Side-chain swaps in an antibody against a dienelactone hydrolase domain

A glutamate on one of the target's helices meets three antibody side chains at once: an arginine and two tyrosines. The target is a dienelactone hydrolase domain-containing protein from Verrucomicrobiota, and the binder is an antibody Fv. All structures and binding changes here are computed predictions, not measurements.

Target sequence: MDLTRIYLTGNSMGGYGSWLWGGNSPEHFAAIAPIVGGIGAGGPKAVTKDLDKWAKNLAKVPVYAFAGAKDKVVPAERSERMVSAIRKAGGKLARIKIYPNEGHGAKRLVISSAEYYEWMFSQKRK

Starting design: VH: QITLKESGPTLVKPTQTLTLTCTFSGFSLTESGTGVSWIRQPPGKALEWLASILRYGAKYNNPSLKSRLTVTKDTSKNQVVLTMTNMDPVDTATYYCARIRYVSLDNLWLDVWGQGTLVTVSS VL: DIQMTQSPSSLSTSVGDRVTITCRASQGISNFLAWYQQKPGKAPKLLIYAADTLHSGVASRFSGSGSGTDFTFTISSLQPEDVATYFCQQSLLGLLTFGQGTKLEIK

Computed backbone of the complex, before any changes:
Amino acid sequence: MDLTRIYLTGNSMGGYGSWLWGGNSPEHFAAIAPIVGGIGAGGPKAVTKDLDKWAKNLAKVPVYAFAGAKDKVVPAERSERMVSAIRKAGGKLARIKIYPNEGHGAKRLVISSAEYYEWMFSQKRK
Amino acid sequence: QITLKESGPTLVKPTQTLTLTCTFSGFSLTESGTGVSWIRQPPGKALEWLASILRYGAKYNNPSLKSRLTVTKDTSKNQVVLTMTNMDPVDTATYYCARIRYVSLDNLWLDVWGQGTLVTVSS
Amino acid sequence: DIQMTQSPSSLSTSVGDRVTITCRASQGISNFLAWYQQKPGKAPKLLIYAADTLHSGVASRFSGSGSGTDFTFTISSLQPEDVATYFCQQSLLGLLTFGQGTKLEIK
């Protein structure tokens, strides 16, 4: 196993899990790719009290978030807010793609795109 | 129909603070991928970006103007406000506000512009 | 800070001719580039975004291409109403930079 090529990704609850695990322990991962993931524990629209702490940790690893502009379950604003916080904490590698015509089902476009896999597998831990 | 209109003083003295308001209609800052940007153009010269504010409150300022710029929004009033401190005659320009559209935080464009307001900085 | 250099600064050509304007970024900006048209006394108008995507309602004679540092804007067959100044604009990291402009005239 190549420990420099471990990636964290997930959809919906797995997207939240990607933010949570990456926000607490980024050092294990070459890249983190949350898909339509919430940024808090109290429901899909919740916002963690630890936002700044997650941002500082996630600033240490490449991040590419994916969101649907029409997502009424987990608003795209949550991923936008998290990526913006990561960049303010020094994480210039953090990115987001917002699918203008997709809702909570944006995963289908993400996992069918060459861009997603090419970006992720181009990343290597330190 | 989407419109933006710049309002504020047209004459400012050196060292004073300029405050401009962008009032817009036909869209809301609650919409995904939406923001407002301020751009200026000195007479006969190129466009210069000043500052942007996105729907969730993220703010970006032109680093060459340092901390002279403040941008704020009032989503309920469909307004964005630019404040620029310590005005100088070289700041004489037409000031525009424009709607930002974006699909990422690196890929942003200005799809609708206000008509602009000329601000003259003179003693 | 990313600088955008347009070429040429001005251009005079005939109706029906193909027009090419270029922008060069001082560092890689992927496809995060837009093109604007500005007529005298008017605000700029968006023509192209994401380097090659034509904005809604814009004539098909306008096109864009490029990625990285080198970008091209083309008018396939120049029309009289295309007399204007053209600007490129990059947006990497949410920081916008415009090119200095290309003034297009008809002979």

That glutamate is E80. Binder residues carry the prefix VH or VL, and unprefixed residues belong to the target. Numbering runs sequentially along each chain. Each step makes one swap in the running best, initially the starting design.

Problem 1. VH S104, in CDR-H3, only grazes the target's strand residue I96. Is VH S104->Y an upgrade?

Solution. No, it is a large predicted downgrade, and serine stays. No reliable bound arrangement emerges, perhaps because the ring needs more room than the strand allows.

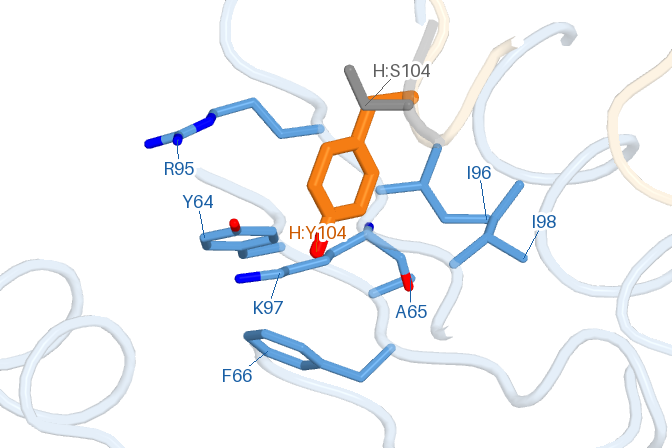
VH S104->Y laid onto the earlier design's pose near R95, I96, K97 and I98, with the old side chain gray, the new one orange and target residues blue. The close-ups each come from a single predicted structure, whose polar contacts are dashed; some don't hold up in repeat predictions, and the text doesn't count them.

Problem 2. VH R55, in CDR-H2, forms a salt bridge with E80. Does VH R55->Y make a worse binder than the running best?

Solution. No, it is predicted to bind far better and becomes the running best. Tyrosine lies against E77 and E80, hydrogen bonding to E80 and the backbone of E77. A ring that covers the helix while keeping a polar link probably offers more than the flexible salt bridge did.

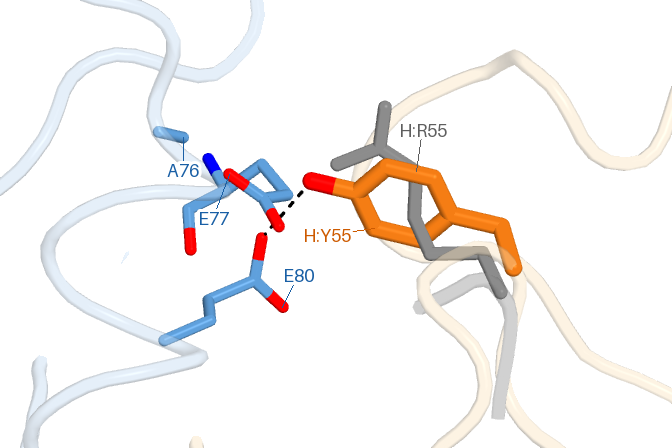
VH R55->Y beside A76, E77 and E80.

Problem 3. VH S32, in CDR-H1, rests against A69 in a target loop. Tighter or looser binding after VH S32->I?

Solution. Looser, by prediction, so serine remains. Isoleucine still touches A69, but VH Y55 loses its hydrogen bond to the E77 backbone. The branched, nonpolar side chain may sit poorly so near charged E80.

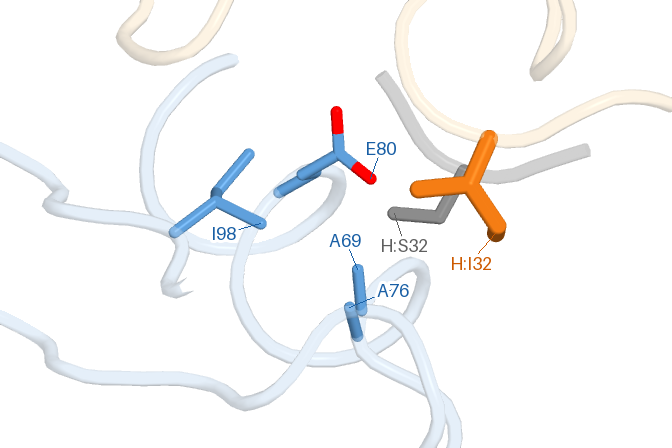
VH S32->I with A69, A76, E80 and I98.

Problem 4. VH S104 makes only glancing contact with I96. Is the VH S104->Q variant expected to keep, gain or lose binding?

Solution. It is expected to lose a great deal and is dropped. The complex cannot be modelled with confidence. Glutamine is polar like serine, which suggests that size is the difficulty.

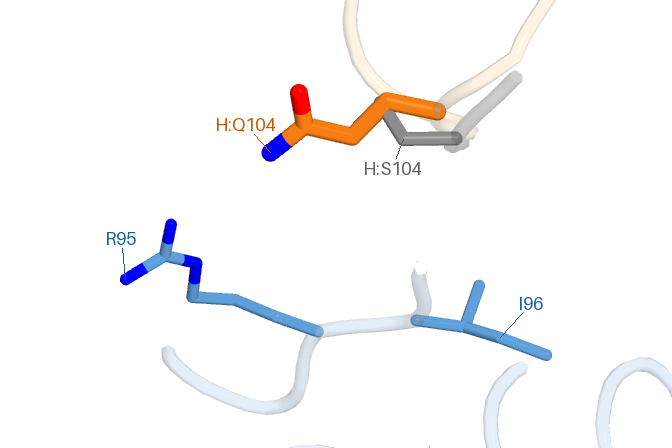
VH S104->Q near R95 and I96.

Problem 5. VH V103, in CDR-H3, shares a backbone-to-backbone hydrogen bond with the strand residue I98. Is VH V103->T an upgrade?

Solution. Yes, a predicted upgrade, and it is carried forward. The backbone bond persists, so that contact does not explain the gain. Threonine keeps valine's branched shape while trading a methyl for a hydroxyl, which may suit partly exposed surroundings.

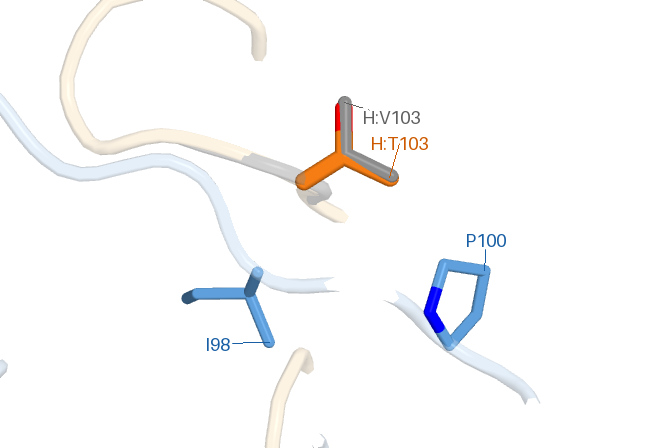
VH V103->T beside I98 and P100.

Problem 6. VH S104, now following a threonine, still just brushes I96. Is the binder worse than the running best after VH S104->V?

Solution. Yes, its predicted binding is far worse, and serine is retained. No dependable binding geometry is found. Even compact valine may be too bulky here, or the loop may need serine's hydroxyl to hold its shape.

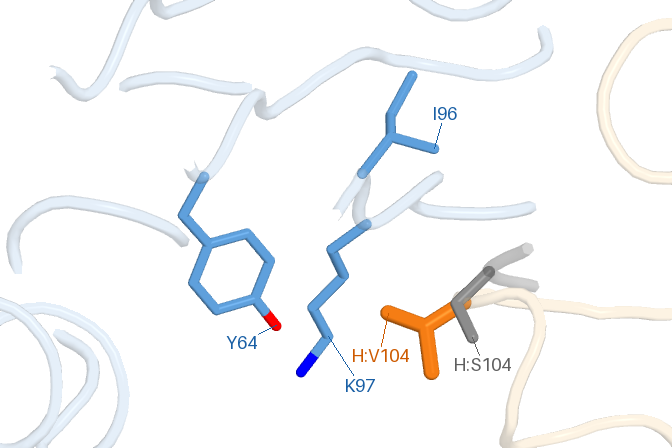
VH S104->V with Y64, I96 and K97.

Problem 7. In the running best, VH S32 touches A69 and now also hydrogen bonds to E80. Tighter or looser binding after VH S32->Q?

Solution. Neither, really: predicted binding is about the same, and the swap is not adopted. Glutamine touches A69 and A76 but lacks the bond to E80, and VH Y55 loses its bond to the E77 backbone. The added packing may offset those losses.

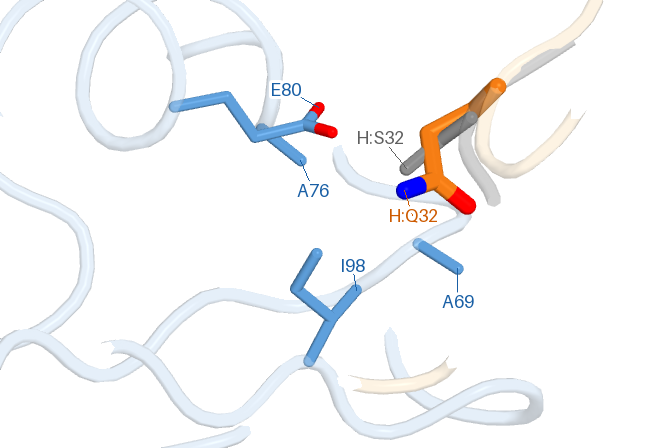
VH S32->Q among A69, A76, E80 and I98.

Problem 8. VH L105, in CDR-H3, nestles against V83 on the helix and I96 on the strand, and its backbone hydrogen bonds to R87. Should we expect VH L105->Y to keep, gain or lose binding?

Solution. A heavy loss is expected, so leucine stays. The variant has no convincing modelled position on the target. A long, flat ring with a polar tip probably fits badly between these nonpolar side chains.

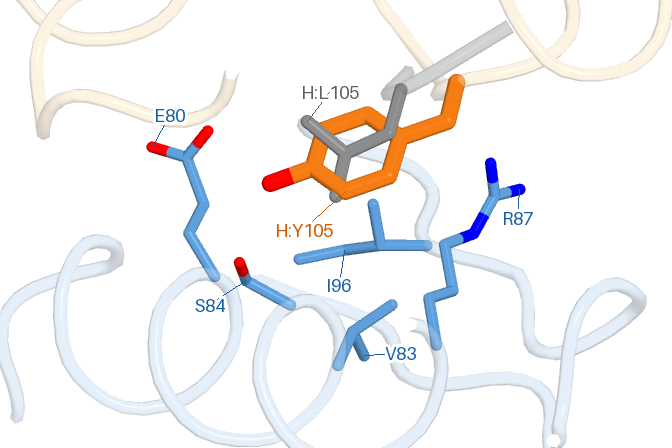
VH L105->Y with V83, S84, R87 and I96.

Problem 9. VH S32 contacts A69 and hydrogen bonds to E80. Is VH S32->M an upgrade?

Solution. No, it is a large computed downgrade and is discarded. Methionine reaches A69, A76, E80 and I98, but the hydrogen bond to E80 goes, as does that between VH Y55 and the E77 backbone. Glutamine loses both without a net cost, so the likelier trouble is nonpolar bulk beside the charge of E80, as with isoleucine.

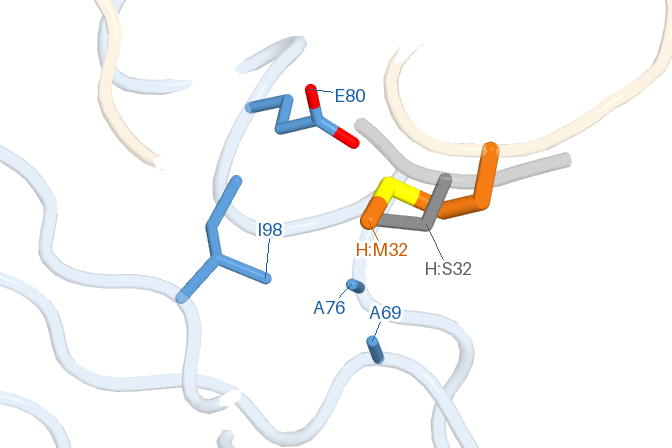
VH S32->M among A69, A76, E80 and I98.

Problem 10. VH Y56, in CDR-H2, lies across E77, E80 and R81 and hydrogen bonds to S84. Does VH Y56->R make a worse binder than the running best?

Solution. Yes, it is predicted to bind far worse and is set aside. Arginine touches E77 and forms a salt bridge with E80, but gives up R81 and S84. VH S32 also loses its bond to E80, and VH Y55 its packing against E77. The charge pair apparently cannot replace a ring's broad coverage of the helix.

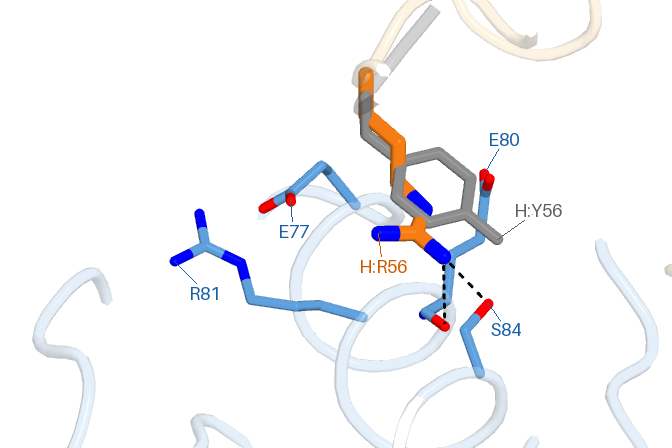
VH Y56->R with E77, E80, R81 and S84.

Problem 11. VH L105 sits against V83 and I96, with its backbone bonded to R87. Tighter or looser binding after VH L105->F?

Solution. Much looser in the prediction, and leucine is kept. No trustworthy complex results. Since phenylalanine lacks tyrosine's hydroxyl, the ring's size and shape are the probable obstacle in both variants.

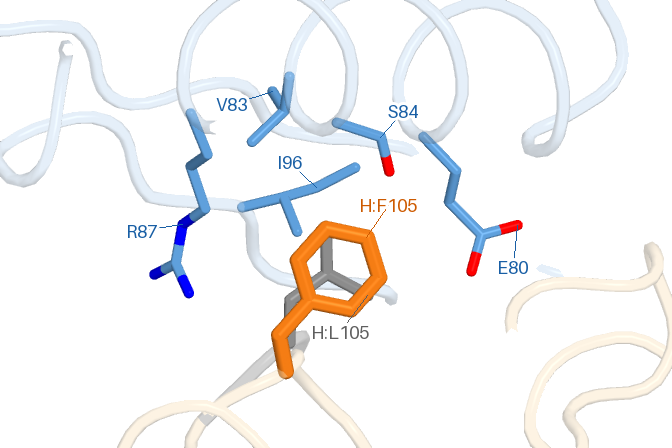
VH L105->F with V83, S84, R87 and I96.

Problem 12. VH D106, in CDR-H3, makes a salt bridge with R87 on the helix. Is VH D106->Y expected to keep, gain or lose binding?

Solution. It is expected to lose binding severely, so aspartate remains. The modelled placement is too uncertain to read contacts from. Removing the negative partner of R87 is a plausible cause, though added bulk could also contribute.

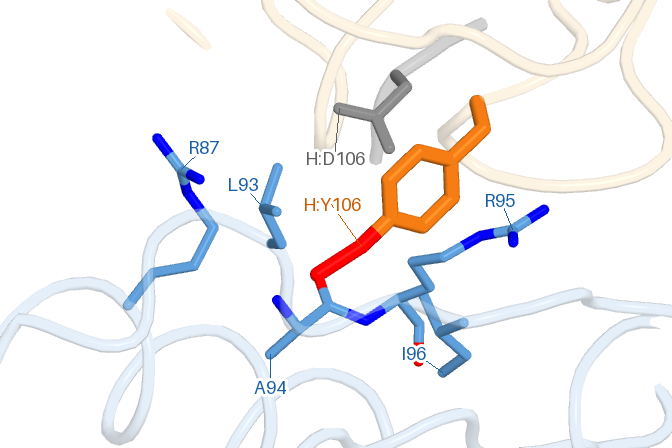
VH D106->Y near R87, A94, R95 and I96.

Problem 13. VH T103 pairs its backbone with that of I98. Is VH T103->S an upgrade?

Solution. No, a predicted downgrade, and threonine stays. Serine keeps the backbone bond, but VH S32 loses its bond to E80. Branching may steady the extended backbone, and of the three residues tried here, only threonine combines a branch with a hydroxyl.

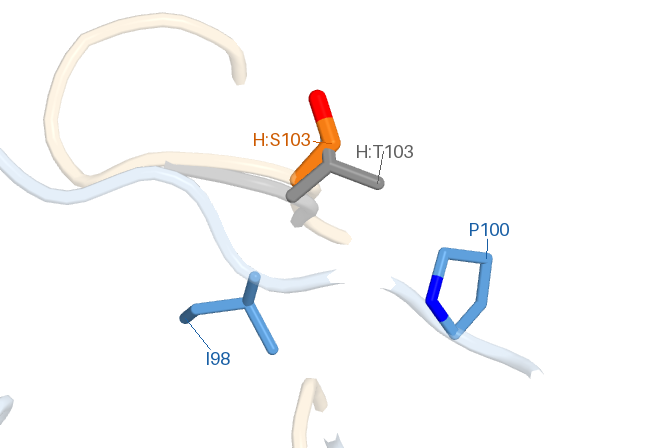
VH T103->S beside I98 and P100.

Problem 14. VH Y56 covers E77, E80 and R81 and hydrogen bonds to S84. Is the binder worse than the running best after VH Y56->F?

Solution. No, it is predicted to bind better and becomes the running best. Phenylalanine keeps the packing and now rests against S84 without a hydrogen bond. VL L93, in CDR-L3, also gains contact with R87. The ring seems to be what matters, and removing the hydroxyl may let it settle more comfortably.

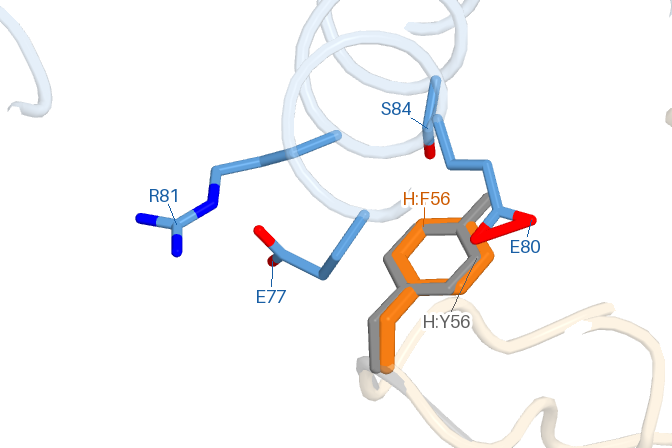
VH Y56->F with E77, E80, R81 and S84.

Problem 15. VH A58, in CDR-H2, scarcely reaches S84. Tighter or looser binding after VH A58->S?

Solution. Neither, really, according to the prediction, so alanine stays. Serine adds a hydrogen bond to S84, which may merely replace bonds that both hydroxyls would make with water.

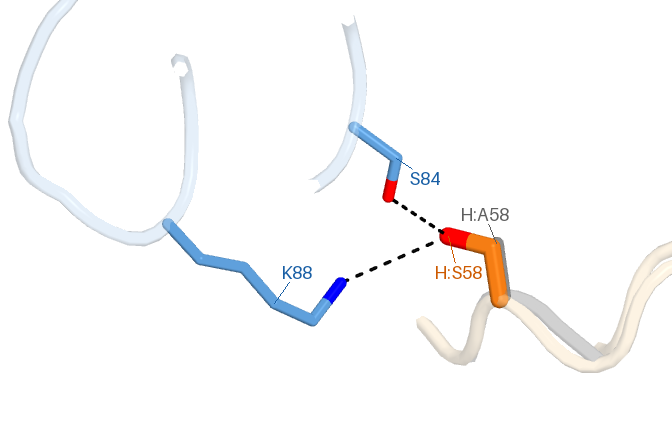
VH A58->S near S84 and K88.

Problem 16. VH V36, in CDR-H1, has no consistent contact with the target. Should we expect VH V36->A to keep, gain or lose binding?

Solution. It is expected to keep about the same binding, and the running best is unchanged. Alanine makes no steady contact either, so the position probably lies too far away to matter directly.

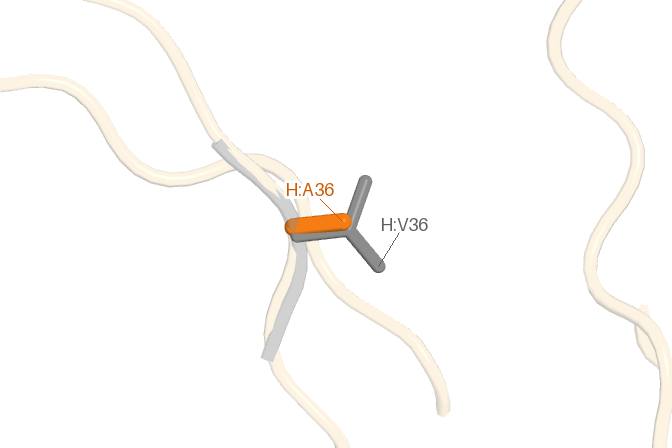
VH V36->A, with no target residue close enough to draw.

Problem 17. VH E31, in CDR-H1, has no lasting partner on the target. Is VH E31->T an upgrade?

Solution. No, the prediction is more of a sidegrade, and glutamate remains. Threonine finds no steady partner either. VL L93 loses its contact with R87, which suggests that this contact contributes little.

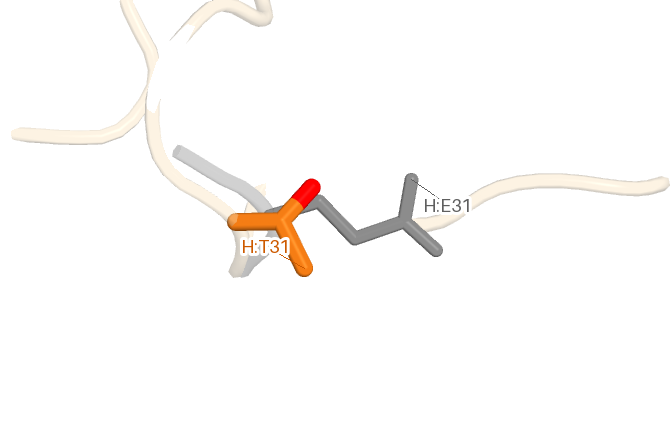
VH E31->T, with no target residue near enough to show.

The best design overall is the one from step 14, combining VH R55->Y, VH V103->T and VH Y56->F. It is predicted to bind far better than the start, and its interface is modelled with confidence.

Final design: VH: QITLKESGPTLVKPTQTLTLTCTFSGFSLTESGTGVSWIRQPPGKALEWLASILYFGAKYNNPSLKSRLTVTKDTSKNQVVLTMTNMDPVDTATYYCARIRYTSLDNLWLDVWGQGTLVTVSS VL: DIQMTQSPSSLSTSVGDRVTITCRASQGISNFLAWYQQKPGKAPKLLIYAADTLHSGVASRFSGSGSGTDFTFTISSLQPEDVATYFCQQSLLGLLTFGQGTKLEIK

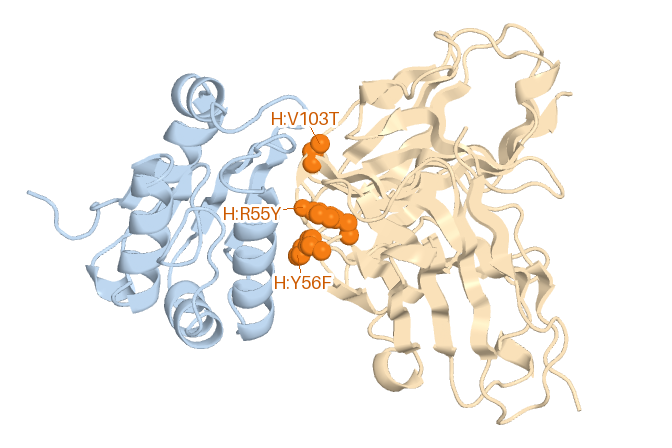
The whole final complex, with the target pale blue, the binder pale orange and side chains that differ from the start as orange spheres.

Along the target's helix, the predictions favor aromatic rings, despite the charged surface. Tyrosine at VH 55 covers E77 and E80 and hydrogen bonds to E80, while phenylalanine at VH 56 spans E77, E80, R81 and S84. VH Y102, which is never varied, also bonds to E80 and touches I98.

Along the strand and the end of the helix, they favor a closely fitted CDR-H3: threonine at VH 103 pairing with the I98 backbone and touching P100, small serine at VH 104, leucine at VH 105 against V83 and I96, and aspartate at VH 106 opposite R87. Beside A69, VH 32 does best with a polar side chain, serine or glutamine.

The predictions discourage arginine at VH 55 or 56, nonpolar bulk at VH 32, larger residues at VH 104, aromatic rings at VH 105 and tyrosine at VH 106. The swaps tried at VH 31, 36 and 58 make little difference. On this surface, an added contact appears to help only when the side chain's shape and polarity also suit its neighbors.